The target is an integrase DNA-binding domain-containing protein from Pseudomonadota: MMVPPMALTDLKVKNLKPKGKPYKVSDFDGLFVSVQPNGSKLFRFKYRLNGKEGLLSFGKYPAVSLLKVR

The starting binder is a nanobody: QVQLVESGGGLVQAGGSLRLSCAASESISSFFYIGWFRQAPGPEREFVATIFWRIGFTYYRNSVKGRFTISRDNAKNTVYLQMNNMKPEDTAVYYCAAATGGGGLGEVSYDYWGQGTQVTVSS

In silico complex, binder last:
Amino acid sequence: MMVPPMALTDLKVKNLKPKGKPYKVSDFDGLFVSVQPNGSKLFRFKYRLNGKEGLLSFGKYPAVSLLKVR
Amino acid sequence: QVQLVESGGGLVQAGGSLRLSCAASESISSFFYIGWFRQAPGPEREFVATIFWRIGFTYYRNSVKGRFTISRDNAKNTVYLQMNNMKPEDTAVYYCAAATGGGGLGEVSYDYWGQGTQVTVSS
Repeated sequence: MMVPPMALTDLKVKNLKPKGKPYKVSDFDGLFVSVQPNGSKLFRFKYRLNGKEGLLSFGKYPAVSLLKVR
Repeated sequence: QVQLVESGGGLVQAGGSLRLSCAASESISSFFYIGWFRQAPGPEREFVATIFWRIGFTYYRNSVKGRFTISRDNAKNTVYLQMNNMKPEDTAVYYCAAATGGGGLGEVSYDYWGQGTQVTVSS
């Protein structure tokens, strides 16, 4: 049985733990959470424009939530 | 089914202001982002600005930052583009566009498009 295309939940974001290096956890459609070694969780959006990739930063969890960015 | 209708275009003197409106025929709460493109003489529509509907995050092309402001009115299902300190190079047909999914900010990522409104800036 296939899992729904939305990879993240609010609970999963809350429970992401820092590691020694920055890491990403993807949601759907270019949205992801970047987890920093200091524990910061940043919502970001990867996009293409004019054949080039770009990156937007929506802000930090929990002031910015998964429901708000979707 | 979803229709976007632009209004507010016209003739304005350089240094002047115009406000464009984009009214949606249905509630736009299901859209991820809504933005503006423009087409002057040239091969493609140029990205101008977008607003991520729920979070209110805005993003602008560099040449319009500080002069243009995109905003939304949830109750009216309407997005606005306030254009201040306008320049002759802002002359174009302006198109409103909406995206239900993400993946990009280029025109191919927008699912719905308006018919456009002409903006002309005279010197």

Numbering is sequential along each chain, with no antibody scheme applied. The site centers on the target's strand residues Phe45, Tyr47, Leu56 and Phe58, flanked by a loop carrying Asp29 and a helix carrying Lys68. The binder's CDR2 lays side chains across these strands, while CDR3 pairs its backbone with target Arg48.

All structures and outcomes here are computed, with a predicted interface score standing in for any assay. Each candidate is made from, and compared with, the best design so far, called the template.

## Candidate 1

F32L and F52L replace binder rings that rest, respectively, on target Arg70 and on target Phe45, Leu56 and Phe58. G106P replaces a glycine whose backbone bonds to target Arg48. The modelled interface deteriorates sharply, leaving no reliable pose. Proline has no amide hydrogen to donate and leucine covers less surface, so either change could contribute.

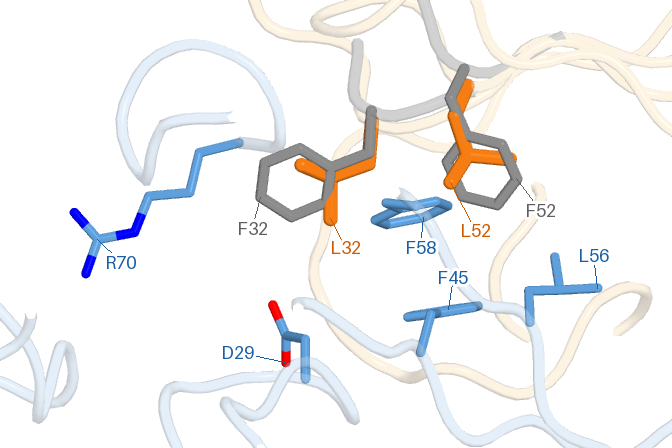
F52L and F32L on the template's pose near target Phe45, Phe58 and Arg70, with old side chains gray, new ones orange and target residues blue. In every panel, a dashed line is a polar contact in that particular model; only those that persist from model to model count as bonds in the text.

## Candidate 2

I55P alters a CDR2 residue that contacts target Phe58, Val64, Lys68 and Val69, with a backbone bond to Lys68. L105T alters a CDR3 leucine lying against target Phe45 and Tyr47. The pair scores far below the template and cannot be placed confidently. Proline may distort the backbone pairing, while threonine offers less hydrophobic surface.

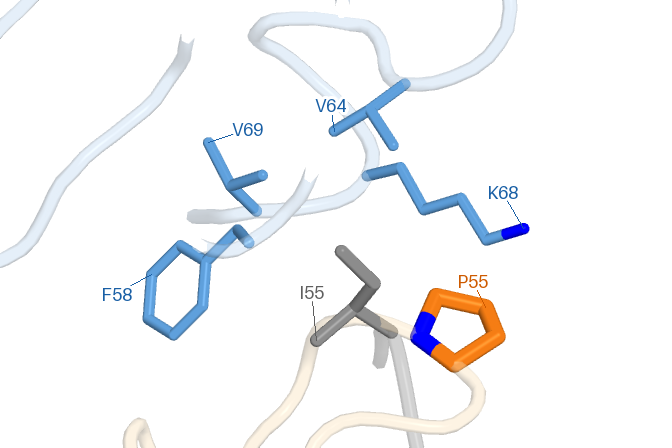
I55P on the template's pose, beside target Phe58, Val64 and Lys68.

## Candidate 3

I55Y puts a ring where isoleucine sits between the target's Phe58 and helix, and G106S adds a side chain at the backbone link to target Arg48. Binding is predicted to weaken greatly, with no settled pose. Tyrosine may be too bulky here, though serine's effect is not separated.

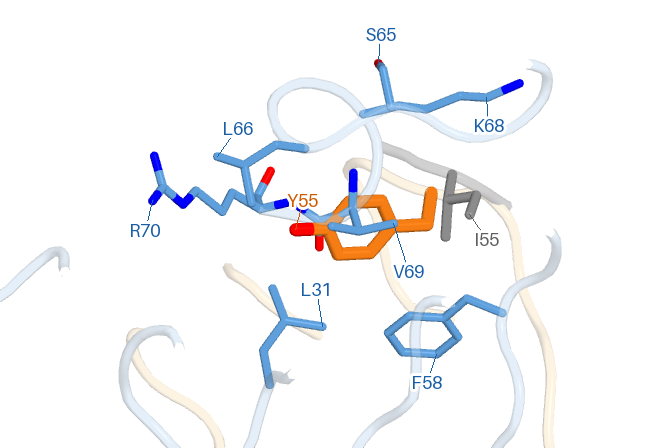
I55Y on the template's pose, near target Phe58, Lys68 and Val69.

## Candidate 4

F32M changes the ring on target Arg70, Y59L removes a hydrogen bond to target Tyr47, and L105I reshapes the side chain against target Phe45 and Tyr47. The result is far inferior by the score, and its docking is uncertain. Disturbing both partners of target Tyr47 is a plausible cause.

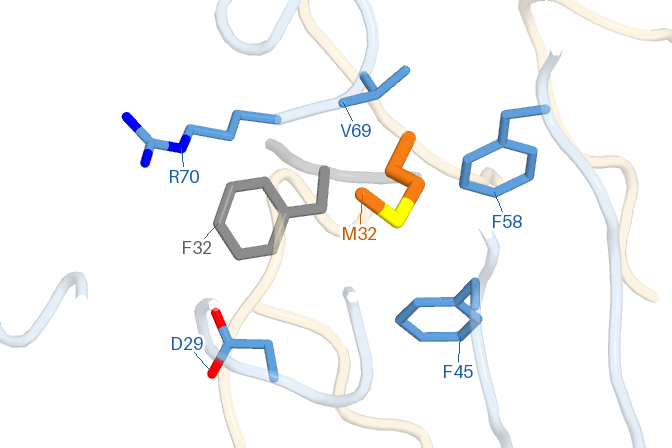
F32M near target Asp29 and Arg70.

## Candidate 5

F32K replaces the ring on target Arg70, W53I changes a CDR2 residue without steady contacts, and G106D adds a carboxylate where the backbone meets target Arg48. The modelled interface improves, and all three enter the template.

Binder Lys32 still touches target Arg70 and now bonds to the backbone of target Asp29. Binder Asp106 keeps the backbone pairing, leans on target Leu49 and bonds to the backbone of target Asn50. Binder Ile53 makes no steady contact. The additions presumably outweigh two losses: binder Ile55 leaves target Val69, and binder Gly103 loses its backbone bond to target Asp29.

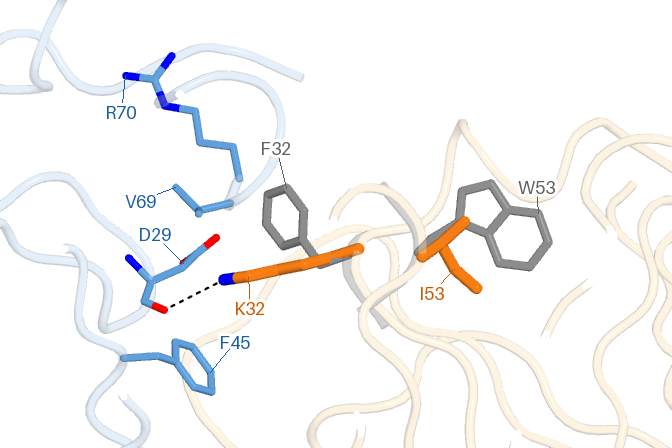
F32K and W53I with target Asp29 and Arg70.

## Candidate 6

R54I replaces an arginine that touches target Lys68 and bonds to the backbone of target Arg70. F57L shrinks a ring on target Leu56 and Phe58, and G102S alters a glycine whose backbone bonds to target Asp29. Together they are computed to be unfavorable. Both hydrogen bonds disappear, binder Leu57 reaches only target Phe58, and binder Ile55 stops packing against target Lys68. This general thinning probably explains the decline.

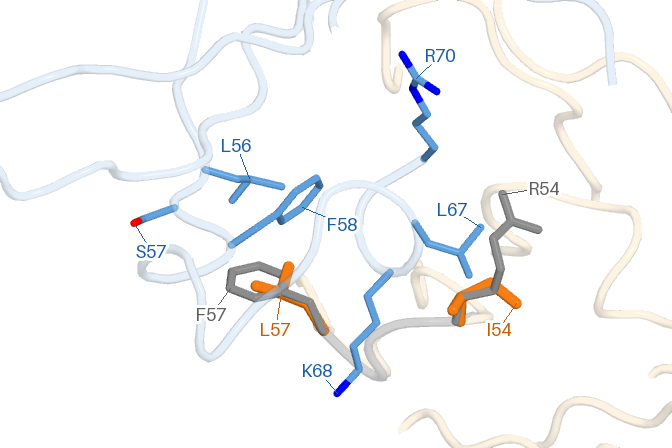
F57L and R54I beside target Leu56, Phe58, Lys68 and Arg70.

## Candidate 7

G102L and G103T give side chains to two CDR3 glycines, the first bonded to target Asp29, the second merely grazing the site. This candidate scores above the template and replaces it.

Binder Leu102 packs against target Phe28, Leu31 and Phe45, keeps the bond to target Asp29 and adds a backbone bond to target Gly30. Binder Thr103 rests on target Asp29. Burying a hydrophobic patch that glycine could not cover is the likeliest explanation, although the mutations are only tested together.

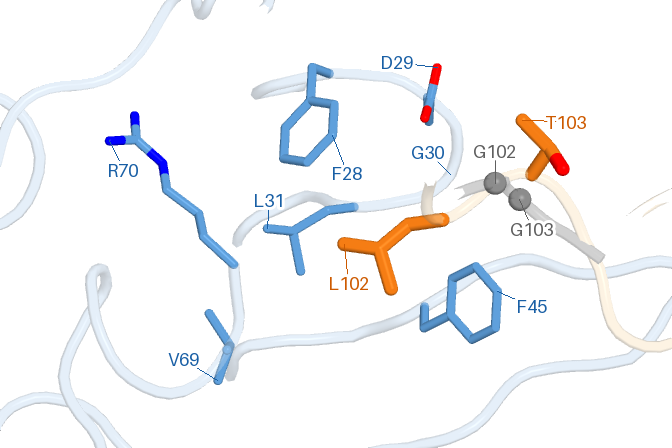
G102L and G103T with target Phe28, Asp29, Leu31 and Phe45.

## Candidate 8

Y33D charges a CDR1 position that skims target Phe45, F52S removes the ring over target Phe45, Leu56 and Phe58, and L102F enlarges the residue against target Phe28 and Leu31. Predicted binding weakens drastically, and no dependable pose emerges. Polar groups replacing rings beside a hydrophobic surface could account for this, as could crowding at 102.

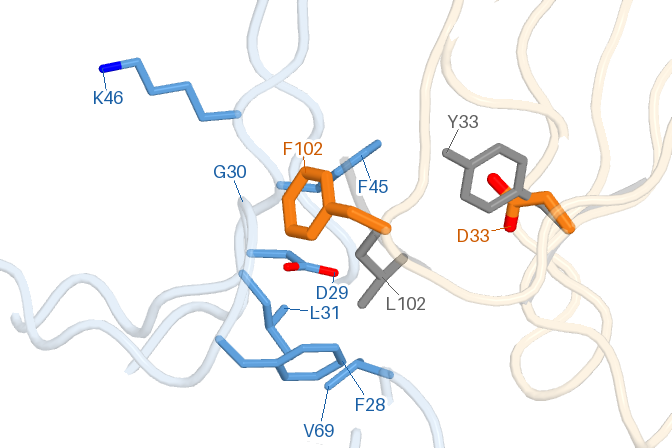
L102F and Y33D on the template's pose, near target Phe28, Leu31 and Phe45.

## Candidate 9

F57Y adds a hydroxyl to the ring on target Leu56 and Phe58, Y59V shortens the partner of target Tyr47, and G101A alters a glycine brushing target Asp29. The modelled interface deteriorates severely.

Binder Tyr57 and Ala101 keep their predecessors' contacts, but Val59 touches only target Leu56. Binder Leu102 also loses target Phe28 and its bond to Asp29. Losing target Tyr47 looks costly, though alanine may also shift CDR3.

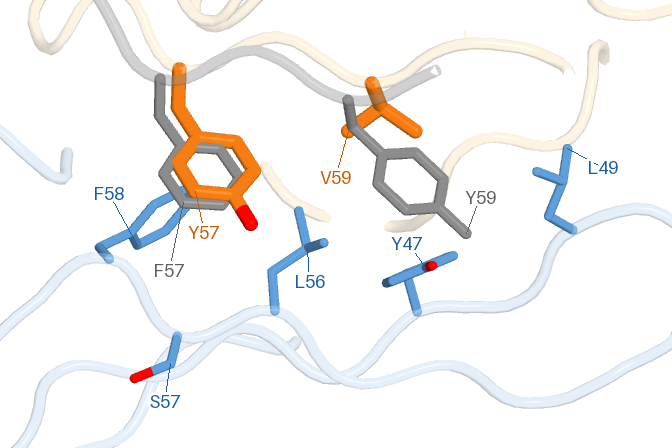
F57Y and Y59V beside target Tyr47, Leu56 and Phe58.

## Candidate 10

Y33E and L105K place charges at positions near target Phe45, with the old Leu105 also covering target Tyr47 and Leu49. F57I removes the ring on target Leu56 and Phe58. The score falls far below the template's, without a trustworthy pose. Burying charges against these largely nonpolar residues would probably be expensive.

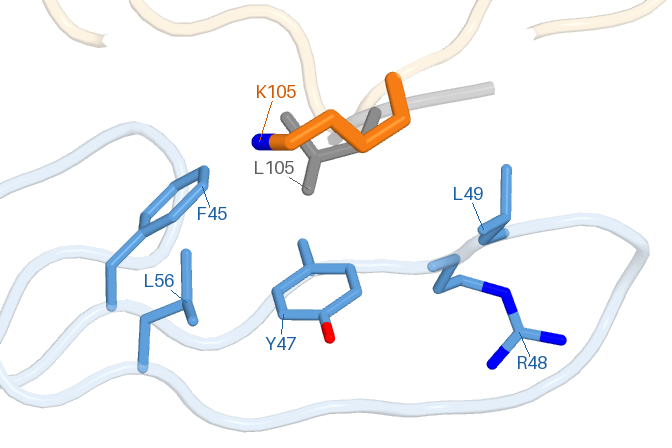
L105K near target Phe45, Tyr47 and Leu49.

## Candidate 11

F52V shrinks the ring over target Phe45, Leu56 and Phe58. I55Q makes the contact with target Phe58, Val64 and Lys68 polar, and T103R lengthens the residue on target Asp29. The combination is computed to be strongly unfavorable, and the binder's position is unresolved. Any salt bridge from arginine seemingly cannot offset poorer hydrophobic packing in CDR2.

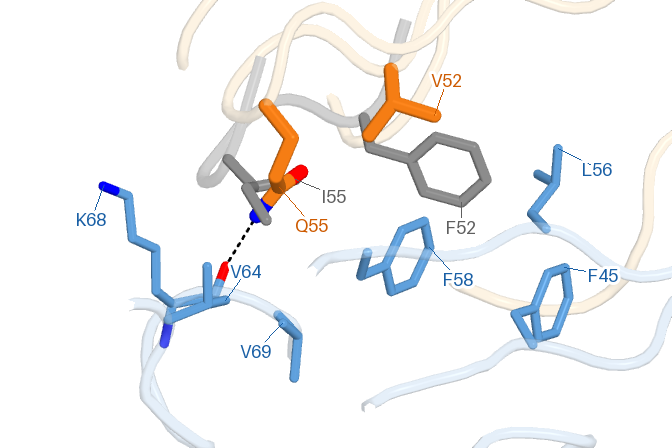
I55Q and F52V with target Phe45, Phe58 and Val64.

## Candidate 12

I55F enlarges the residue against target Phe58 and Val64, G101L adds bulk beside target Asp29, and L102I moves the branch point of the side chain on target Phe28, Leu31 and Phe45. The candidate is much inferior by the score and finds no convincing pose. Hydrophobic character is retained, which suggests a problem of shape.

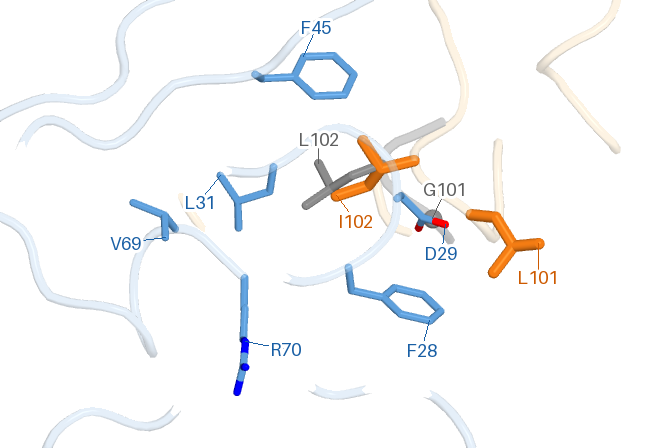
L102I and G101L near target Phe28, Asp29 and Leu31.

## Candidate 13

Y33K, F52L and L102F change three neighbors of target Phe45: one grazing it, one also covering target Leu56 and Phe58, and one also covering target Phe28 and Leu31. The modelled interface deteriorates so much that no pose is credible. As in candidate 8, both a smaller residue at 52 and a ring at 102 are suspects.

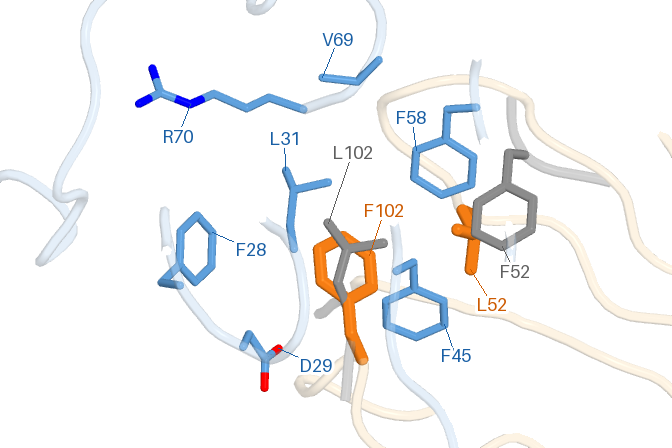
L102F and F52L beside target Phe28, Phe45 and Phe58.

## Candidate 14

K32F restores the original ring at target Arg70, Y33F drops a hydroxyl near target Phe45, and L102G removes the side chain on target Phe28, Leu31 and Phe45. A large weakening of binding is predicted, with docking left uncertain. Uncovering that patch probably hurts, but the starting binder docks with Phe32 and Gly102, so contacts explain this only partly.

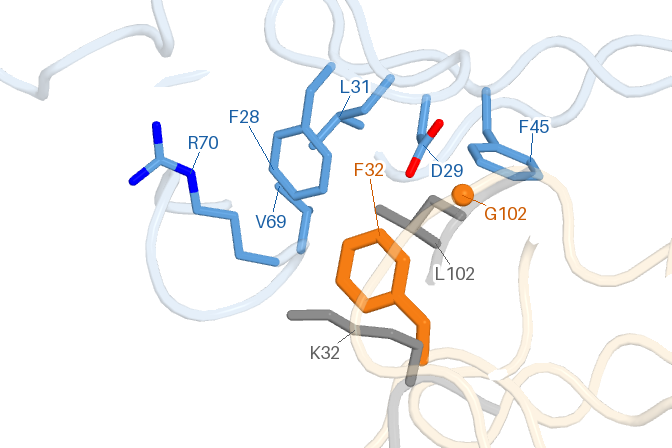
L102G and K32F with target Phe28, Leu31 and Arg70.

## Candidate 15

F57Q swaps the ring on target Leu56 and Phe58 for an amide, while L102G vacates the patch around target Leu31. This scores far below the template and yields no firm pose. Giving up two hydrophobic contact areas at once is the probable reason.

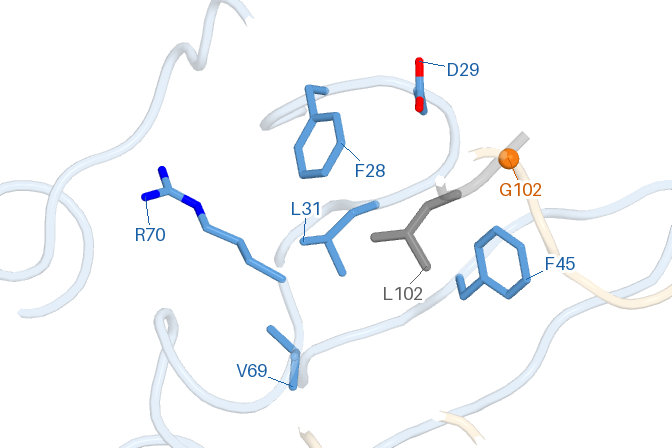
L102G on the template's pose, near target Phe28, Leu31 and Phe45.

## Candidate 16

Y33F trims the tyrosine skimming target Phe45, L102M unbranches the side chain on target Phe28, Leu31 and Phe45, and V108P changes a CDR3 residue without steady contacts. The result is superior by the score, and all three are kept.

Binder Met102 retains leucine's contacts and hydrogen bonds and also reaches target Phe58, while binder Leu105 loses target Leu49. Neither Phe33 nor Pro108 contacts the target steadily. Methionine's flexible reach may explain the gain, but proline could also help by stiffening CDR3.

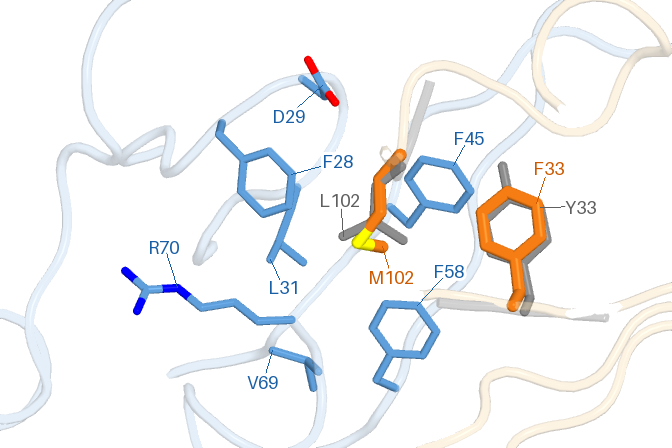
L102M and Y33F with target Phe28, Leu31, Phe45 and Phe58.

## What the target wants

Candidate 16 is the best design, scoring far above the start with a confidently predicted interface: QVQLVESGGGLVQAGGSLRLSCAASESISSFKFIGWFRQAPGPEREFVATIFIRIGFTYYRNSVKGRFTISRDNAKNTVYLQMNNMKPEDTAVYYCAAATGMTGLDEPSYDYWGQGTQVTVSS

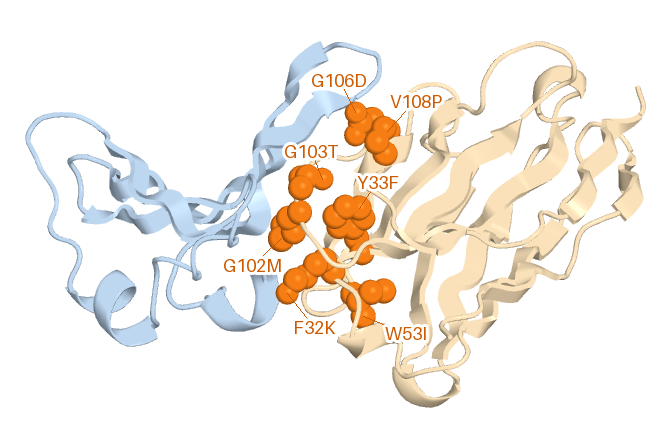
The final complex, with the target pale blue, the binder pale orange and mutated side chains as orange spheres.

The predictions favor aromatic coverage of the target's strands: binder Phe52 and Phe57 over target Leu56 and Phe58, and binder Tyr59 bonded to target Tyr47. They favor aliphatic side chains alongside, with binder Ile55 against target Val64 and Lys68, Leu105 against target Phe45 and Tyr47, and methionine or leucine at 102 on target Phe28, Leu31 and Phe45.

Backbone bonds link binder 55 to target Lys68, 102 to target Asp29 and Gly30, and 105 and 106 to target Arg48. Polar side chains suit the rim, where binder Lys32, Arg54, Thr103 and Asp106 sit.

The predictions argue against shrinking the CDR2 rings, putting rings at 55 or 102, introducing charge at 33 or 105, and placing proline where the backbone pairs with the target. Because every candidate combines mutations, these preferences remain inferences.